# Side-chain replacements in a minibinder against an Exiguobacterium cryptochrome/photolyase family protein

Target sequence, possibly a single domain of the protein: MRSFWIFGNQLSHELELFNHIEEDDVIVMIEATSRSTWRPYHKQKLVLIFSAMRHFAEELREKGYTVDYHEADSFQDAWDDHFKRYEPEATHYTAVTDVAMEKKLRQFGKKYKLVEHSDVPLFYQIRREYSHF

Starting binder, 72 residues: SEEFEEFLESFAEAAEEGKSREELVDMMLSLMDRLGEEQVLRELEEEAREGPGVFNVLGPYYLEAVRRRRAQ

Here is the predicted structure of the unmutated complex.
Amino acid sequence: MRSFWIFGNQLSHELELFNHIEEDDVIVMIEATSRSTWRPYHKQKLVLIFSAMRHFAEELREKGYTVDYHEADSFQDAWDDHFKRYEPEATHYTAVTDVAMEKKLRQFGKKYKLVEHSDVPLFYQIRREYSHF
Amino acid sequence: SEEFEEFLESFAEAAEEGKSREELVDMMLSLMDRLGEEQVLRELEEEAREGPGVFNVLGPYYLEAVRRRRAQ
């Protein structure tokens, strides 16, 4: 079986990634929380992001997907739990544009087999609808 | 804008309460009715300059709402 990692910036049912998911595969979503910031503005945006991630996970479960959703202090803690439980043959993900996440994925790829997929960035899709690019 | 910030709080609350995808898109449509599509897009783009999180979360709902308005 394989794992499919969906990030908080990829909450779209139109991801090409979904075409590859089979019945016994597992979607993994990780809500990594930080103890370093409690400012009201940042907290409100984090609440929005995490609420949307949880909502998307429930939408996927309603469609019949198996979702392993983690609330963890760090991505590493969540991955250790996920891999211990499922032992996936490979972890599939959609390419990210965030430099910090790219770095984490490269480090993770030294230990686990990763398979990267391409998709049209959300920003580009919105611009296309608005200005006919 | 203050209207957009209030929307962020309301959207998060609605998502946490388990409102349907259709209801969340309806909230975006209502925001567009109040502020206009262009103003909402500008608010989303301004959030993207500060960090991608809000844009990435709301963008799919914005896109669906725009498509619904243009299909009418």

The site was largely helical. One part ran from target Gln44 to Glu59, with Leu48 and His55 facing binder helix 1. The other, from target Leu122 to Phe133, faced binder helices 3 and 4. All structures and binding outcomes were computational estimates, and none was measured. Each variant was compared with the parent, the best design up to that point.

## The helix 1 flank and the helix 4 face

With Glu5Asp and Ser20Thr, the binder was predicted to bind about as well as the parent. Binder position 5, in helix 1, exchanged a glancing contact with target Tyr41 for one with Gln44, while loop position 20 still only grazed target His55. Both replacements were conservative and peripheral, and neither was kept.

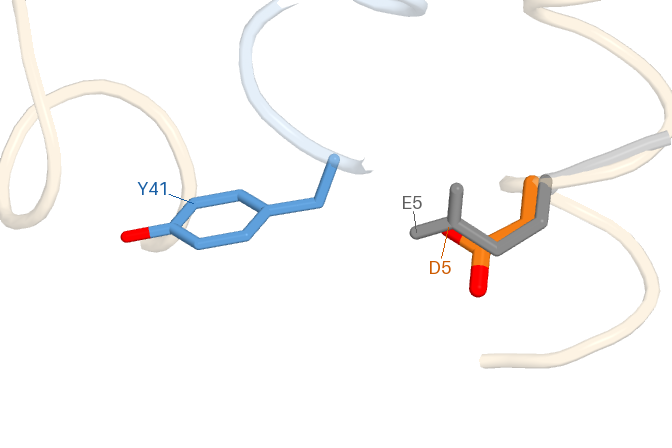
Glu5Asp near target Tyr41, with the old side chain in gray, the new one in orange and target residues in blue. These views use one predicted model apiece and draw its polar contacts as dashes; the discussion ignores those that don't recur across predictions.

Given Gly59Phe, the model expected greatly diminished binding. The helix 4 glycine had lain just within reach of target Leu122 and Ile126, and the variant had no reliable bound arrangement. There was probably no room for a ring at this position, and glycine was retained.

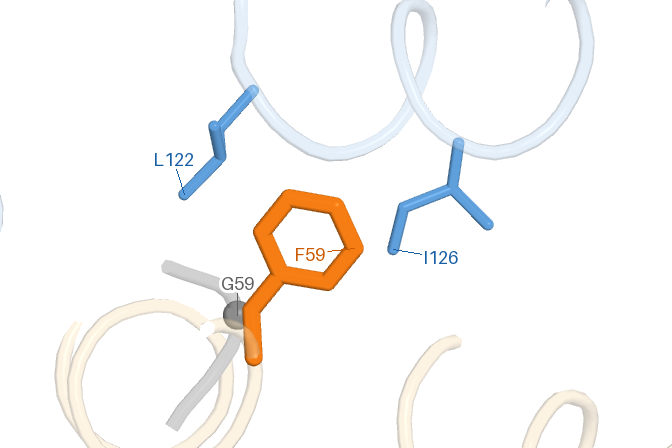
Gly59Phe with target Leu122 and Ile126.

Swapping in Glu64Gln gave a stronger predicted binder, which became the parent. Neither side chain at this helix 4 position made a persistent contact with the target, so contacts did not explain the gain. Removing a negative charge may have acted indirectly.

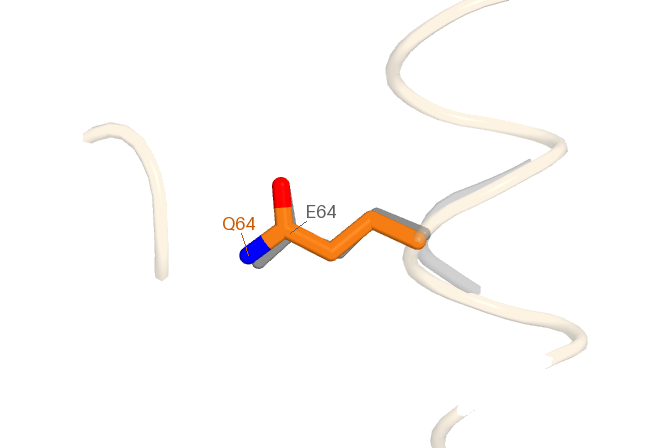
Glu64Gln, with no target residue close enough to be drawn.

When the binder took on Phe55Ala, the result was a large predicted loss of binding. The helix 4 phenylalanine had rested against target Leu122, Phe123 and Ile126, and with alanine the complex could not be modelled confidently. A methyl group presumably covered too little of this hydrophobic patch, so the ring stayed.

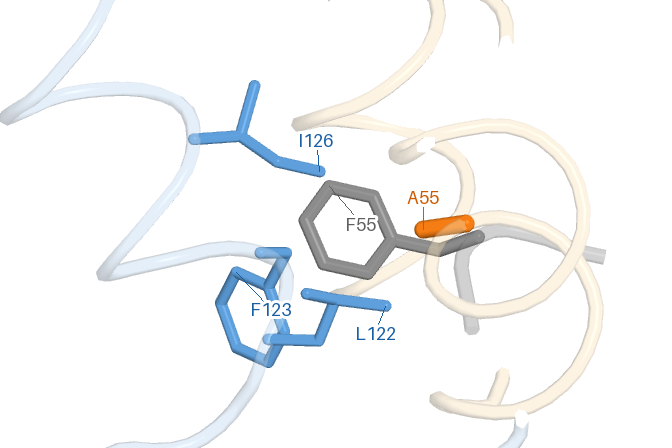
Phe55Ala with target Leu122, Phe123 and Ile126.

Given Leu8Met and Tyr62Phe, the expected binding improved, and both were carried forward. In helix 1, methionine packed against target Leu48, which leucine had only brushed. In helix 4, phenylalanine kept the tyrosine's contact with target Tyr130 but lost that with Ile126. Elsewhere, binder Glu38 gained a hydrogen bond to target Tyr130 and binder Ala48 met target Phe123, while binder Arg70 lost its hydrogen bond to the target Glu129 backbone. The longer reach of methionine was a plausible benefit, but the two replacements were not tested separately.

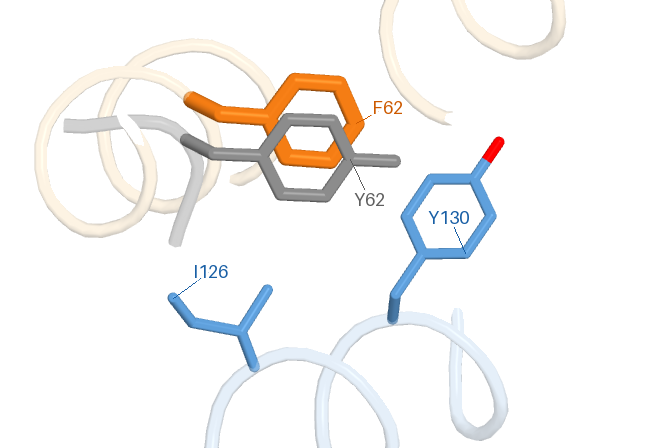
Tyr62Phe with target Ile126 and Tyr130.

Introducing Gly53Met and Pro60His, both in helix 4, left a far weaker binder in the prediction. Methionine packed against target Ile49, which glycine had scarcely reached. Histidine gave up the proline's contact with target Leu122, lying instead against Ala52 and Phe56 and hydrogen bonding to Glu59. The binder shifted as a whole, pulling its Met8 off target Leu48 and its Ala15 off target Ser51 and His55. The added bulk may have displaced it, though neither replacement could be blamed alone. Both were discarded.

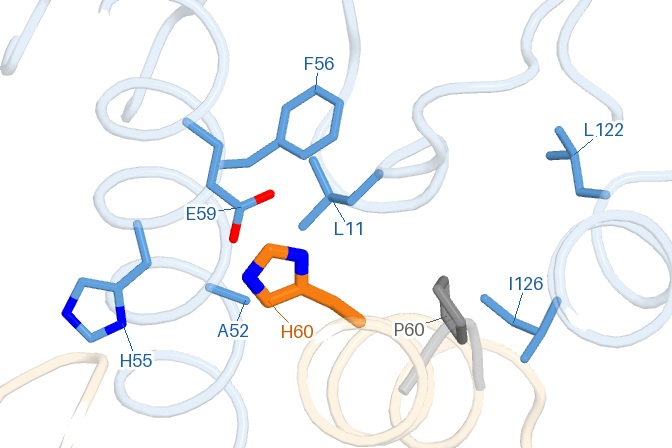
Pro60His with target Leu11, Ala52, His55, Phe56, Glu59, Leu122 and Ile126.

## The first loop and helix 3

With Lys19Arg and Ala48Lys, no appreciable change in binding was predicted. Loop position 19 kept its backbone hydrogen bond to target His55, an interaction that need not depend on the side chain. In helix 3, lysine packed against target Phe123 as alanine had, presumably through its aliphatic portion. The parent was retained.

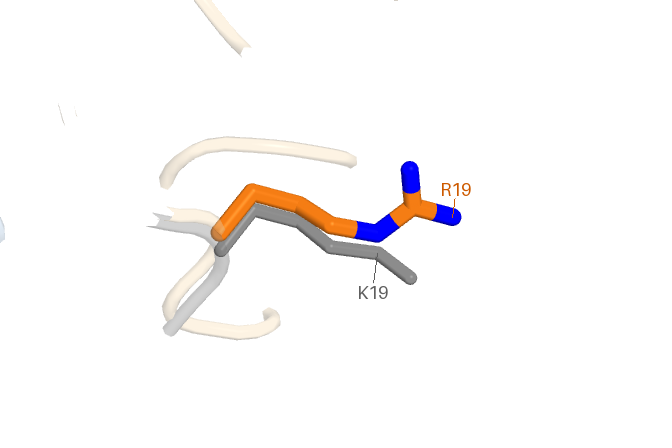
Lys19Arg, with no target residue close enough to be drawn.

Given Glu37His, the model expected essentially unaltered binding. The helix 3 glutamate had only skimmed target Tyr130, whereas histidine hydrogen bonded to it and packed against both it and Phe133. However, neighboring binder Glu38 lost its own hydrogen bond and packing with that tyrosine. One set of contacts seemed to substitute for another, and the replacement was not adopted.

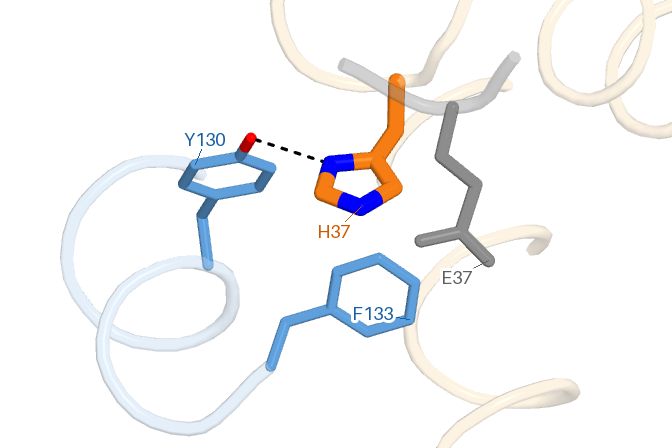
Glu37His with target Tyr130 and Phe133.

## The polar edge of helix 1

Swapping in Glu16Asp produced a much stronger predicted binder and a new parent. Aspartate preserved the hydrogen bond to target Ser51 and the salt bridge with target Arg54, and it also packed against Ser51. Elsewhere, binder Glu9 packed against target Gln44, binder Phe55 reached target Arg127, and binder Asn56 hydrogen bonded to the target Asn9 backbone. A few contacts were lost, including that of binder Pro60 with target Leu122. Being one methylene shorter, aspartate may have let the binder sit closer while satisfying the same polar partners.

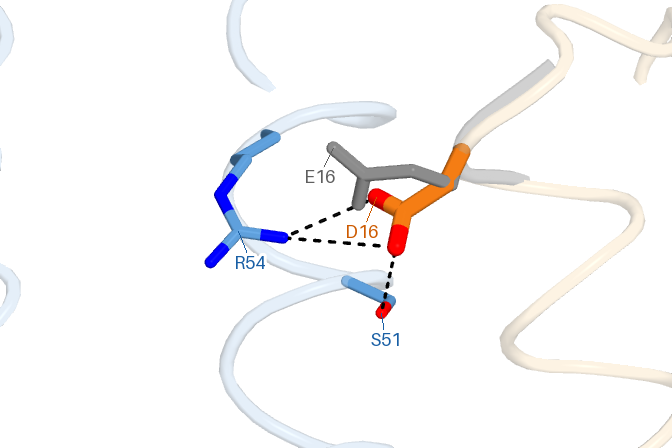
Glu16Asp with target Ser51 and Arg54.

When the binder took on Glu9Leu, its predicted binding stayed about the same. Leucine maintained the packing against target Gln44 but could not form the glutamate's hydrogen bond. That bond, probably exposed to water, appeared to contribute little. Glutamate remained in the parent.

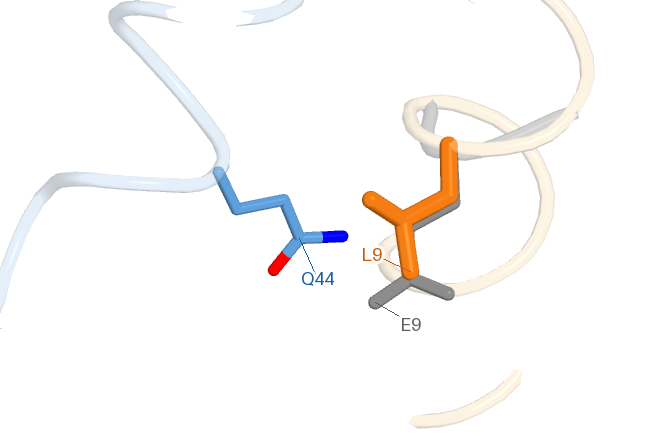
Glu9Leu with target Gln44.

## The ends of helix 4

Given Pro52Gly, the model expected diminished binding. Proline, at the start of helix 4, had packed against target Phe123, whereas glycine made no lasting contact. Binder Asn56 also lost its hydrogen bonds to the backbones of target Asn9 and Phe123, although other helix 4 residues gained packing on target Leu122 and Ile126. Proline probably supplied both a nonpolar surface and the rigidity to position Asn56, and it was kept.

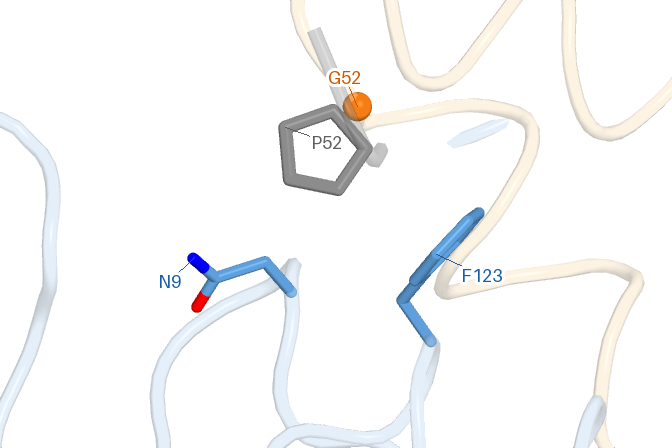
Pro52Gly with target Asn9 and Phe123.

With Arg70Glu swapped in, the binder ended up far weaker by prediction. Arginine, at the other end of the helix, had made only marginal contact with target Tyr130 and Phe133, and glutamate actually packed against Phe133. Meanwhile, binder Glu37 lost a hydrogen bond to target Tyr130 and binder Ala48 left target Phe123. The local contacts did not account for so large a decline, but reversing the charge near target Glu129 may have been unfavorable. Arginine was retained.

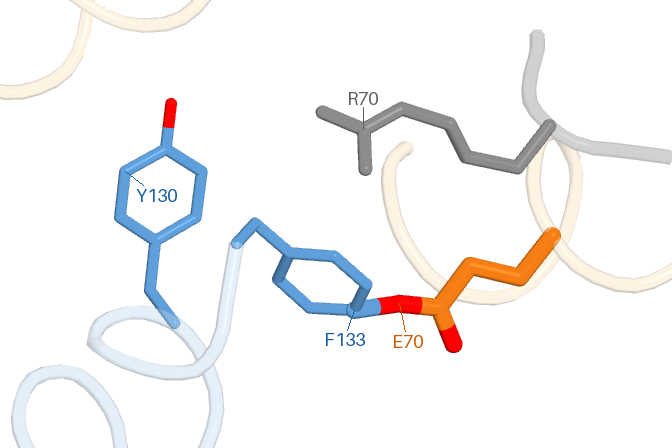
Arg70Glu with target Tyr130 and Phe133.

## The surface around target Leu48

With Met8Gln, the computed result was weaker binding, and the variant was set aside. Glutamine still lay against target Leu48, but binder Phe55 lost its contact with target Arg127 and binder Asn56 its hydrogen bond to target Asn9. Although similar in length to methionine, glutamine carries a polar amide, which was probably a poorer match for the leucine surface.

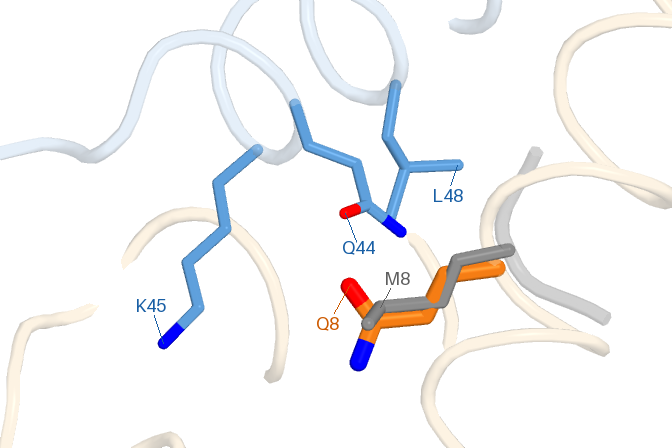
Met8Gln with target Gln44, Lys45 and Leu48.

Given Ala15Phe and Tyr61Phe, the expected binding was little changed. In helix 1, the new ring added target Leu48 and Ala52 to the alanine's contacts with Ser51 and His55. Position 61, in helix 4, lost its faint contact with target His55. Binder Asp16 also lost its hydrogen bond and packing with target Ser51, and binder Leu24 left target His55. These losses may have offset the extra packing, and neither replacement was kept.

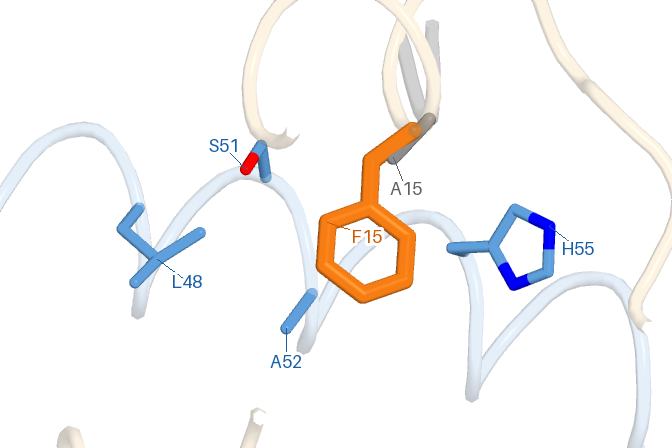
Ala15Phe with target Leu48, Ser51, Ala52 and His55.

Introducing Ala12Asn and Pro52Leu gave a much weaker predicted binder, with no dependable placement on the target. The helix 1 alanine had fitted against target Val47 and Leu48, and the proline against target Phe123. Asparagine may have been too large and polar for the first spot, and leucine may have lacked the rigidity suited to the second. Their effects could not be separated, and both were dropped.

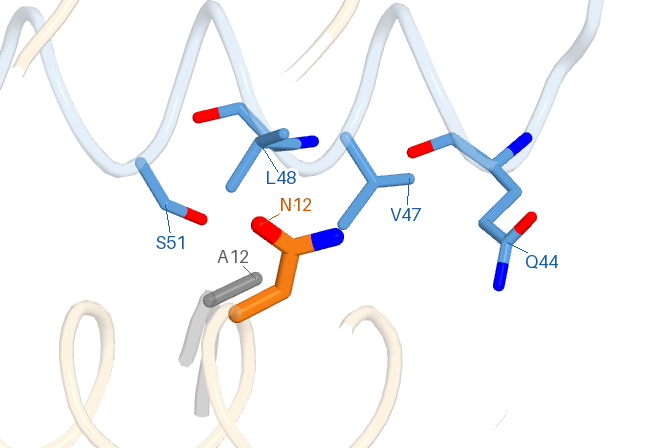
Ala12Asn, with the variant laid onto the parent's pose, beside target Gln44, Val47, Leu48 and Ser51.

When the binder took on Leu58Asp, the outcome was a large predicted loss of binding. The helix 4 leucine had packed against target Leu48, and the variant yielded no convincing complex. Burying a carboxylate there would likely be costly and might also disturb the binder's own fold. Leucine was retained.

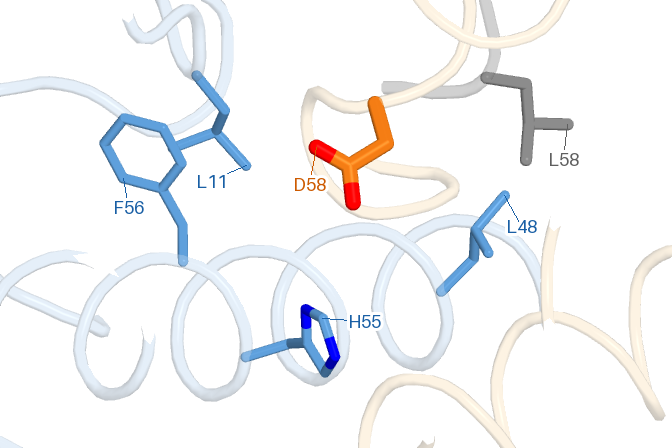
Leu58Asp, with the variant laid onto the parent's pose, beside target Leu11, Leu48, His55 and Phe56.

## The whole interface

The best design carried Leu8Met, Glu16Asp, Tyr62Phe and Glu64Gln. Its interface was modelled with confidence, and its predicted binding was far better than that of the starting binder.

Final binder: SEEFEEFMESFAEAADEGKSREELVDMMLSLMDRLGEEQVLRELEEEAREGPGVFNVLGPYFLQAVRRRRAQ

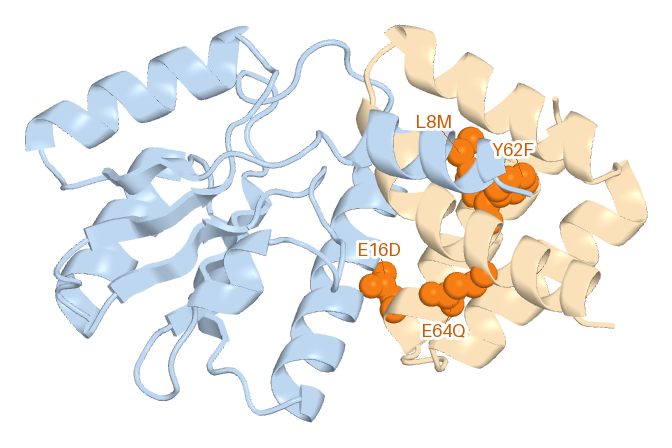
The final complex, with the target in pale blue, the binder in pale orange and the side chains that differ from the start as orange spheres.

The predictions favored nonpolar cover for two target patches. Target Leu48 was enclosed by binder Met8, Phe11, Ala12, Val54, Val57 and Leu58. Target Phe123 and Ile126 were best served by an aromatic ring at binder position 55, with Pro52 beside Phe123 and Asn56 hydrogen bonding to the target backbone. Binder Phe62, adopted together with Met8, extended the packing to target Tyr130.

Around these patches, the predictions favored a short acidic side chain at binder position 16, facing target Ser51 and Arg54, along with glutamine over glutamate at 64 and arginine over glutamate at 70. Salt bridges to target Lys45, Glu59, Arg127 and Glu129 completed the modelled rim, though none was tested directly. Binder positions 5, 9, 15, 19, 20, 37, 48 and 61 accepted the replacements tried, some only in pairs, without predicted gain.

The predictions argued against polar or charged side chains at binder positions 8 and 58, loss of the ring at 55 or the proline at 52, and bulk at 59 or at 53 and 60 together. New contacts brought no predicted benefit where they came at the expense of established ones.